# Building a nanobody surface for a DUF6257 family protein

Let me start with the two molecules. The target is a DUF6257 family protein from Streptomyces, and the sequence used here may be only one domain of it. The binder is a nanobody of 118 residues.

Target sequence: MGAPVPAKPEPQLTASEKTKAAWLIARMAKRAVAGPEVDQSDLERKLDRLLDAARKREAEAQSLR

Starting nanobody: QVQLVESGGGLVQAGGSLRLSCVVSGSIGSFYIMGWYRQAPGKQRELVAAITSAGSTDYVDSVKGRFTISKDNAKKTVYLQMNSLKPEDTADYFCNLRRLSGSRENVWGQGTQVTVSS

Here is the predicted structure of the unmutated complex.
Amino acid sequence: MGAPVPAKPEPQLTASEKTKAAWLIARMAKRAVAGPEVDQSDLERKLDRLLDAARKREAEAQSLR
Amino acid sequence: QVQLVESGGGLVQAGGSLRLSCVVSGSIGSFYIMGWYRQAPGKQRELVAAITSAGSTDYVDSVKGRFTISKDNAKKTVYLQMNSLKPEDTADYFCNLRRLSGSRENVWGQGTQVTVSS
């Protein structure tokens, strides 16, 4: 059992979003193996944008119910 | 809080095998990268192998074909199978979790020593 420490909710992703997230994270892992000084900020921003868009979609769907 | 506990290190002869385990206590999250790092005396800590939440794996060239990273989601455990060990693999091995969703965290284990004798 882990302590719940959410900074932001984990949204449900569409199949397309899951594929993009997996691709971004795989790219981040590859850069990490390439070396500790390899910048990751562009990939991190893309992942953040993808997750935020999913959160917005869920919030809008919830408010229409 | 998230904690990582490594085990499986020890002394082994060159050509031998070891399997390291890293157990995660607490929430691992939906999106993450876990990895094994190693640090030999006088050297910088280096990432050896990484596995993502989706199961994608990556390795440094020096261990490709010899080391395999894998995970067991039910046990929240990541493994490093080390085959064909060489004296240059001697190091302290650390498990790392980079949680990428929810609260962003970068968590380290205590390390487990691997010593390969010739």

Residues were numbered sequentially along each chain, so the nanobody numbers do not follow an antibody scheme.

The site was mostly helical. One stretch of target helix offered A21, A22, I25, A26, M28, A29, K30, A32 and V33, a largely nonpolar surface with a lysine in it. Further along the chain, E44, L47, D48 and L51 added two acids and two leucines. Loop residues A7, K8, E10, L13, G35, P36 and Q40 completed the site.

The starting nanobody met this surface with all three CDRs and some framework. In CDR1, S30 hydrogen-bonded to target E10, while F31 and I33 covered nonpolar residues. In CDR2, T52 rested on I25, and D58 formed a salt bridge with target K30. In CDR3, L100 sat against I25, M28 and L47, with R98 paired to E44 and R104 to D48. Framework L47 covered A32 and V33.

Everything that follows, poses and outcomes alike, was computed by a structure prediction model, not measured, and real binding may differ. Each trial was compared with the baseline, meaning the best design so far.

## Trial 1: I33→L + A50→M

The first trial paired a CDR1 replacement, I33→L, with a CDR2 replacement, A50→M. Together they came out behind in the prediction, and the baseline stayed as it was.

Binder I33 had packed against target I25, M28 and A29, and L33 kept all three partners. A50 had made only light contact with A29 and V33, whereas M50 packed more firmly against A29. Nothing obvious was lost, so the contacts do not explain the result, and the pair cannot be separated.

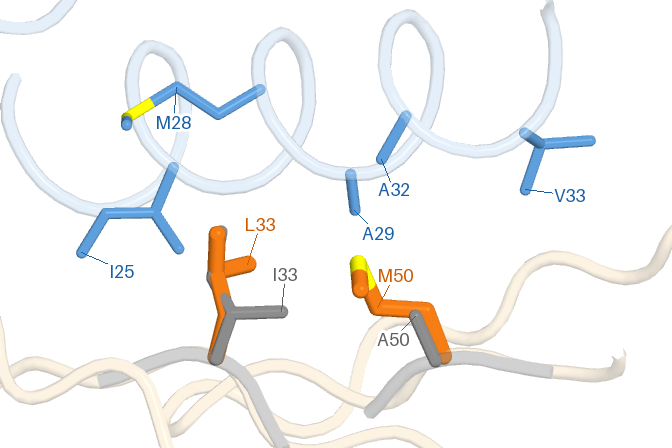
I33→L and A50→M in close-up, with the old side chains gray, the new ones orange, and target residues I25, M28, A29, A32 and V33 blue. These views use one predicted model apiece and draw its polar contacts as dashes; some don't hold up in repeat predictions, and the text doesn't count them.

## Trial 2: S27→Y + T52→G + Y59→D

Next came one replacement in CDR1, S27→Y, and two in CDR2, T52→G and Y59→D. Predicted affinity decreased, and none of the three was carried forward.

Position 27 had no steady target contact before or after. T52 had rested on target I25, but G52 offered no side chain and only grazed it. Y59 had lightly touched V33, and D59 lost even that. Elsewhere, L100 gave up I25 while R104 gained packing against E44. A plausible inference is that the nonpolar surface was less well covered, though the trial does not say which replacement mattered most.

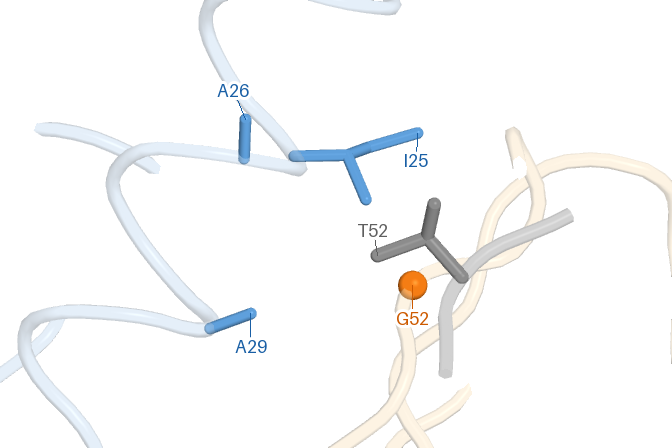
T52→G in close-up, with target residues I25, A26 and A29.

## Trial 3: S103→A

This trial made a single replacement in CDR3, S103→A. It came out about even with the baseline, which did not change.

S103 had packed against target V5, and A103 made no steady contact with the target. Alanine is the smaller side chain and lacks the hydroxyl. Since losing the V5 contact made little predicted difference, that contact probably contributed little.

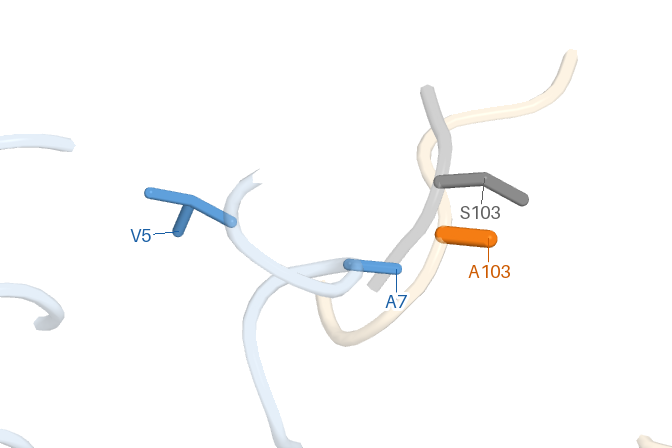
S103→A in close-up, with target residues V5 and A7.

## Trial 4: R98→K

Here CDR3 position 98 exchanged one basic side chain for another, R98→K. The prediction put the two designs roughly level, and R98 stayed in the baseline.

The arginine had formed a salt bridge with target E44, and the lysine formed one too. Both side chains are positively charged and E44 is negative, so the simplest inference is that keeping the charge kept the interaction.

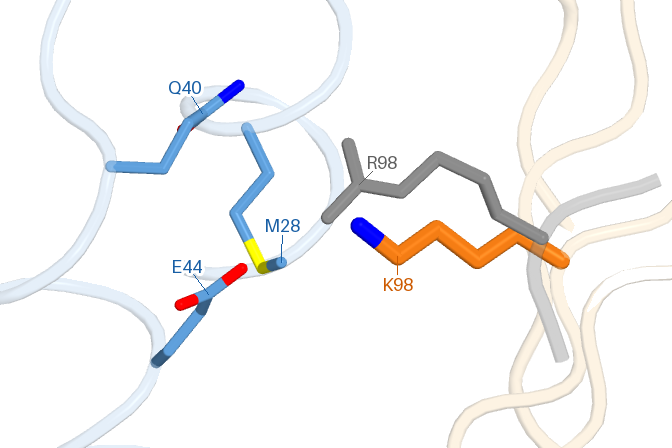
R98→K in close-up, with target residues M28, Q40 and E44.

## Trial 5: G102→N

The replacement was G102→N, again in CDR3. It was computed to be neither clearly favorable nor clearly unfavorable, and the glycine was kept.

G102 had lain close to target A7, K8 and E10 without packing firmly against any of them. N102 brought a polar side chain that did pack against E10. The added contact earned no clear gain, perhaps because E10 was already engaged by S30 and S101 of the binder.

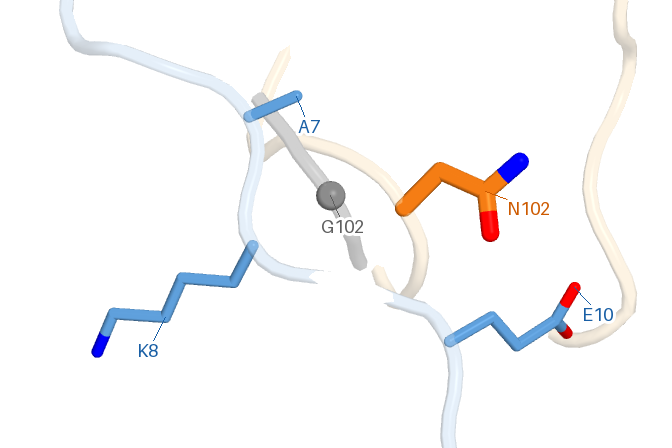
G102→N in close-up, with target residues A7, K8 and E10.

## Trial 6: R99→L

Now the neighbor of R98 was changed: R99→L, in CDR3. Predicted affinity increased, and L99 was carried into the new baseline.

Neither R99 nor L99 had a steady contact with the target. The replacement removed a positive charge and put a nonpolar side chain in its place, but no listed contact accounts for the gain. The lesson is a modest one: a position can matter to the prediction without visibly touching its partner.

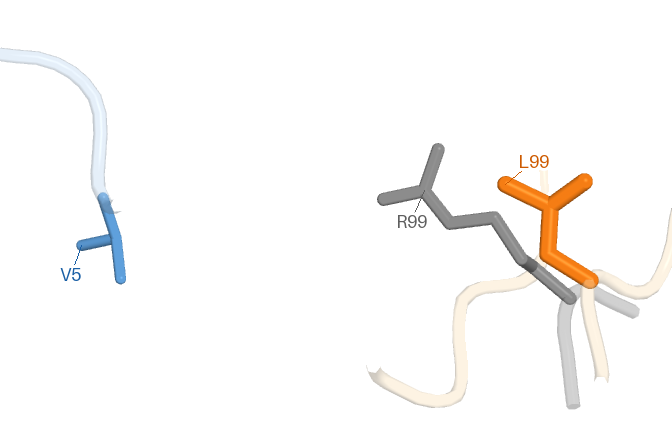
R99→L in close-up, with target residue V5.

## Trial 7: I33→L + D58→K

This trial brought back I33→L in CDR1, now alongside D58→K in CDR2. The pair came out ahead in the prediction, and both L33 and K58 joined the baseline.

L33 stayed on target M28 and A29 but no longer packed against I25. D58 had packed against K30 and V33, its starting salt bridge with K30 no longer listed in this baseline. K58 packed against A29 and V33 instead. Lysine's long hydrocarbon chain can cover nonpolar neighbors, which may have helped. Around them, F31 gained E10, and framework Y37 and W108 both gained P36, while S101 lost its packing on E10. I33→L had also been in the losing pair of trial 1, so its effect seems to depend on its company, and its share here is unknown.

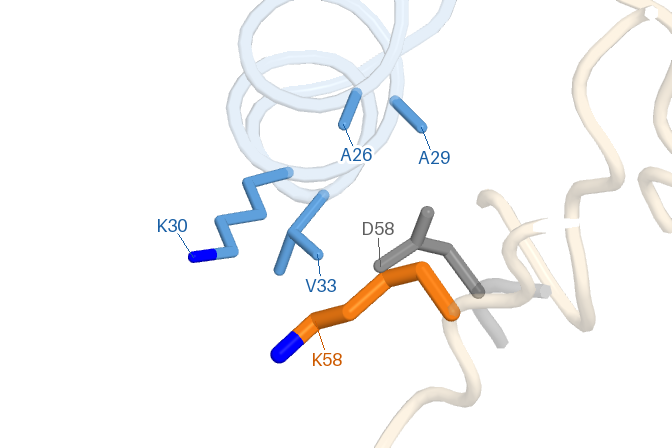
D58→K in close-up, with target residues A26, A29, K30 and V33.

## Trial 8: Y32→R + R98→Q + L100→I

Three replacements came together: Y32→R in CDR1, with R98→Q and L100→I in CDR3. They were computed to be strongly unfavorable, and the baseline stood.

Before the change, Y32 lightly touched target I25, R98 held its salt bridge with E44, and L100 packed against I25, M28 and L47. Afterward the model could not place the binder reliably, so no new contacts can be read. Glutamine is uncharged and cannot replace the salt bridge to E44, which may be part of the problem. The three effects cannot be separated.

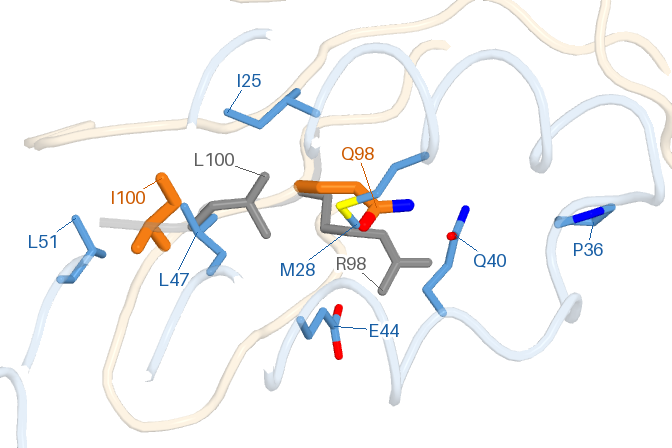
L100→I and R98→Q in close-up, the variant laid onto the earlier design's pose, with target residues including I25, M28, E44 and L47.

## Trial 9: S53→I + R98→W

The next pair was S53→I in CDR2 and R98→W in CDR3. Predicted affinity decreased by a large margin, and neither was kept.

S53 had been in light contact with target I25, and I53 had no steady target contact. At 98, the tryptophan exchanged the salt bridge with E44 for packing against M28 and Q40. A large aromatic ring found neighbors but could not supply the lost positive charge, a likely contributor to the drop. S53→I may have added to it.

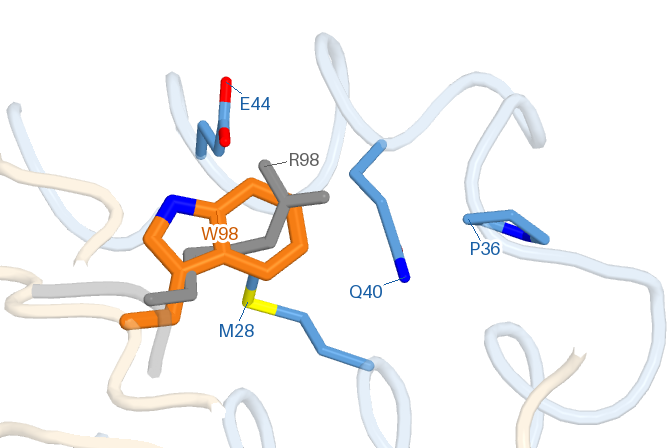
R98→W in close-up, with target residues M28, P36, Q40 and E44.

## Trial 10: F31→L + L99→G + R104→K

This trial combined F31→L in CDR1 with L99→G and R104→K in CDR3. The set came out ahead in the prediction, and L31, G99 and K104 all entered the baseline.

On contacts alone that is surprising. F31 had packed against target E10, L13, A21, I25 and L51, while L31 kept only I25. Position 99 still had no steady target contact. K104 preserved the salt bridge with D48, as expected when one basic residue replaces another. The listed contacts do not explain the improvement, and no single replacement can claim it.

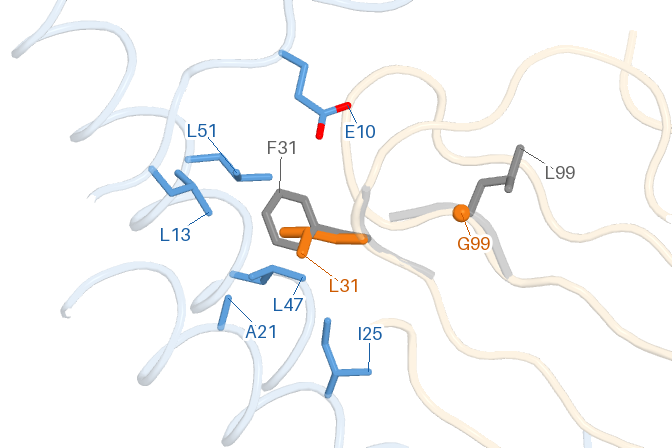
F31→L and L99→G in close-up, with target residues E10, L13, A21, I25, L47 and L51.

## Trial 11: T52→I + K58→V

Two CDR2 positions changed here, T52→I and K58→V. The pair was computed to be unfavorable, so T52 and K58 remained.

I52 did more than T52 had: it packed against target A22 and A26 as well as I25. V58, however, kept A29 and K30 but lost V33, which K58 had covered. Valine is shorter than lysine and carries no charge. One inference is that this loss outweighed the extra nonpolar contact at 52, but the trial did not test the two apart.

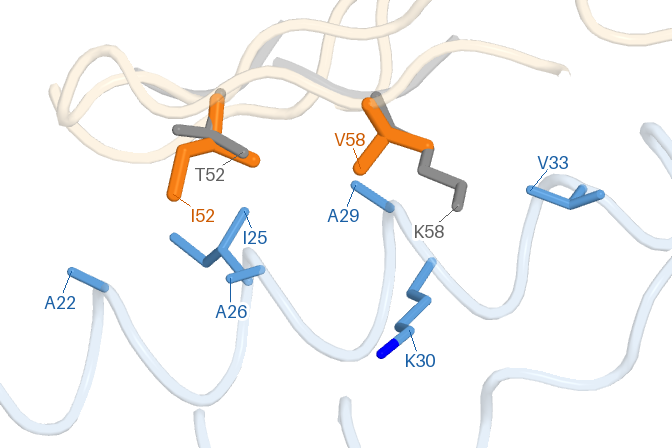
T52→I and K58→V in close-up, with target residues A22, I25, A26, A29, K30 and V33.

## Trial 12: L33→F + K58→P + L100→E

One replacement fell in each CDR: L33→F, K58→P and L100→E. The combination came out far behind in the prediction, and the baseline was unchanged.

L33 had covered target M28 and A29; K58 had covered A29, K30 and V33; L100 had packed against I25, M28, E44 and L47. The model gave no dependable placement for the variant, so its own contacts remain unknown. E100 would put a negative charge where a nonpolar side chain had sat beside nonpolar residues and the acidic E44, a poor match in charge and polarity. The other two may also have contributed.

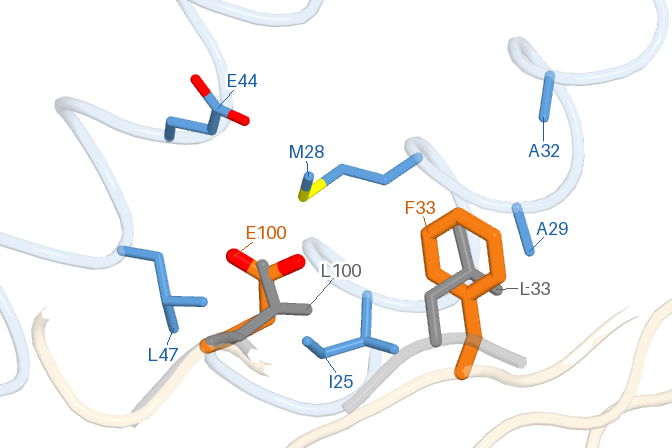
L100→E and L33→F in close-up, with target residues I25, M28, A29, A32, E44 and L47.

## Trial 13: R98→H

Position 98 was changed on its own once more, this time R98→H. Predicted affinity stayed about the same, and the arginine was retained.

The salt bridge with target E44 gave way to a hydrogen bond with the same residue, along with packing against it. Histidine is polar and can still engage an acid, which probably explains why so little was lost.

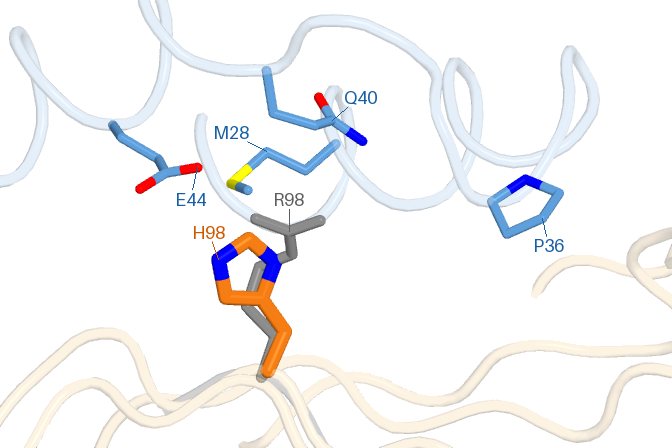
R98→H in close-up, with target residues M28, P36, Q40 and E44.

## Trial 14: Y32→F

In CDR1, Y32→F removed a single hydroxyl group. The two designs were nearly tied in the prediction, and Y32 stayed.

Both side chains made only light contact with target I25. Both are aromatic, and the hydroxyl had no listed role at the interface, so a small effect is what one would expect.

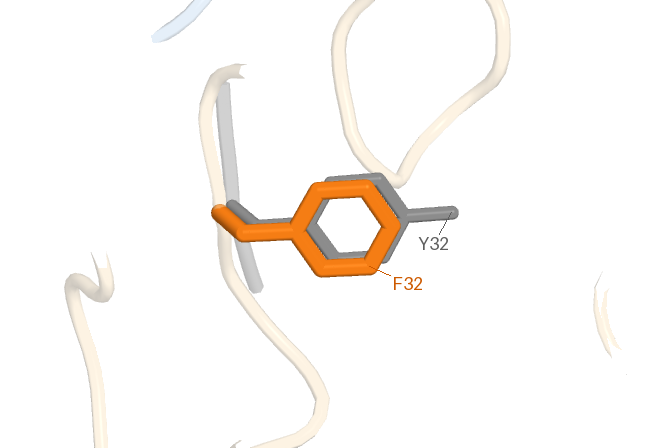
Y32→F in close-up, with no target residue close enough to be drawn.

## Trial 15: S53→P + L100→M + G102→T

This set held S53→P in CDR2, plus L100→M and G102→T in CDR3. It fell behind in the prediction, and nothing was carried forward.

Several contacts had actually grown. P53 packed against target I25, the backbone of T102 hydrogen-bonded to the backbone of K8, L31 gained A21, and L33 gained I25. M100 kept I25, M28 and L47 but lost E44. That one loss is a thin explanation, so the contacts leave the decline largely unexplained.

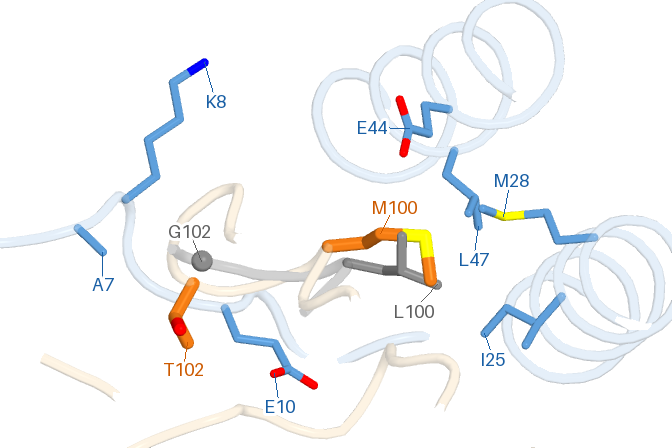
L100→M and G102→T in close-up, with target residues A7, K8, E10, I25, M28, E44 and L47.

## Trial 16: S30→K + L100→V

The pair was S30→K in CDR1 and L100→V in CDR3. It came out roughly even, and the baseline kept S30 and L100.

Binder K30 retained the backbone hydrogen bond to target E10 and packed against that acid, though the other hydrogen bond made by S30 was gone. V100, smaller but still nonpolar, held I25 and L47 while losing M28 and E44. R98 gained M28, and S101 gained L51. These gains may have offset the losses.

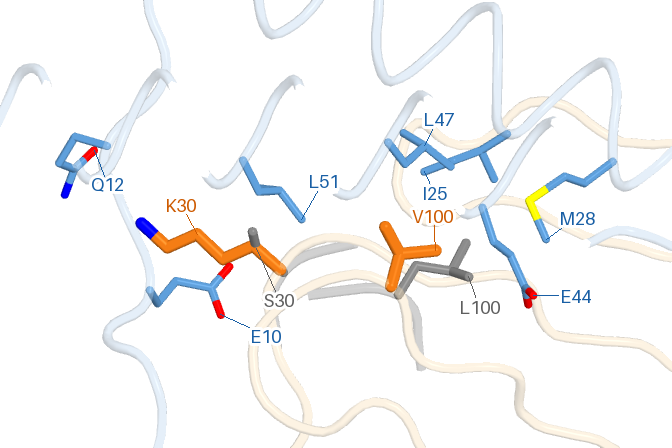
L100→V and S30→K in close-up, with target residues including E10, I25, M28, E44 and L47.

## Trial 17: K104→N

The replacement was K104→N in CDR3. It was computed to be about neutral, and K104 remained in the baseline.

Lysine's salt bridge with target D48 disappeared, and the uncharged asparagine only brushed that residue. L31 gained packing against A21. The near tie suggests that the salt bridge to D48 added little to the prediction, or that small shifts elsewhere made up for it.

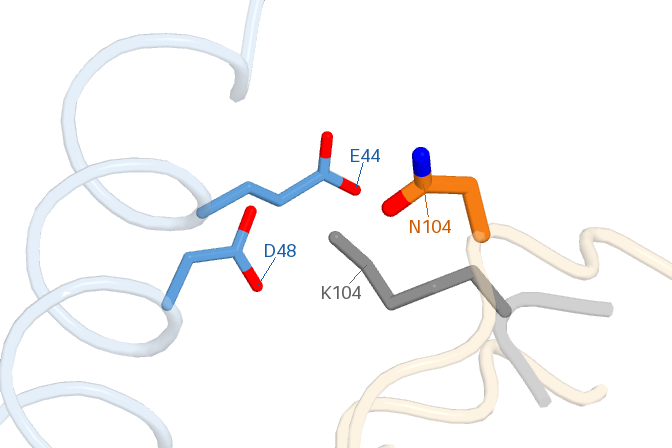
K104→N in close-up, with target residues E44 and D48.

## The best design, and what this target wants

The overall best was the baseline set in trial 10. It carried F31→L, I33→L, D58→K, R99→G and R104→K relative to the start, and its predicted affinity was far higher.

Best nanobody: QVQLVESGGGLVQAGGSLRLSCVVSGSIGSLYLMGWYRQAPGKQRELVAAITSAGSTKYVDSVKGRFTISKDNAKKTVYLQMNSLKPEDTADYFCNLRGLSGSKENVWGQGTQVTVSS

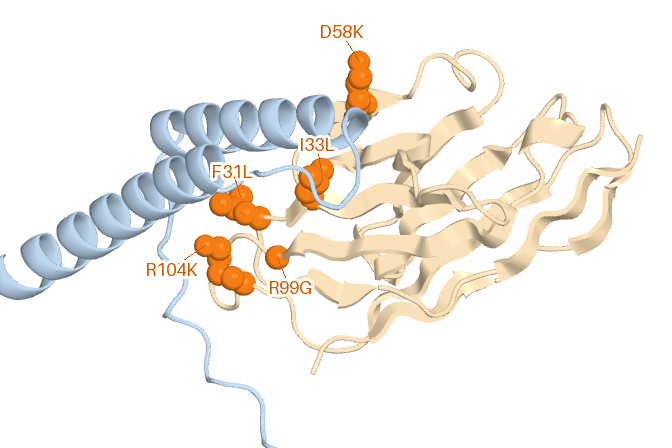
The whole complex, with the target pale blue, the binder pale orange, and the side chains that differ from the start shown as orange spheres.

The predictions favor a nonpolar center with matched charges around it. Position 100 faced target I25, M28 and L47 and is best kept nonpolar: leucine served well, and valine held level alongside S30→K. Isoleucine, methionine and glutamate all appeared in losing sets, and glutamate has the clearest chemical objection.

Position 98 wants a side chain that can engage E44. Arginine, lysine and histidine were nearly equal, while glutamine and tryptophan both appeared in sets that fell far behind. At 58, lysine over A29, K30 and V33 was in the best design, and valine and proline were in losing sets. Threonine at 52 is the safer choice over I25, since glycine and isoleucine each arrived in losing company.

In CDR1, leucine at 31 and 33 belonged to winning sets, but neither was shown to help alone. Position 30 can reach E10 as serine or, with valine at 100, as lysine. Framework L47 on A32 and V33, with Y37 and W108 on P36, completed the surface but was never varied.

Some positions were forgiving: S103→A, G102→N, Y32→F and K104→N changed little. Position 99 was the reminder to stay humble, because removing its arginine helped without any steady target contact. The predictions advise against giving up the partner of E44 or putting an acid in the nonpolar center, and against assuming that more contacts mean a better design.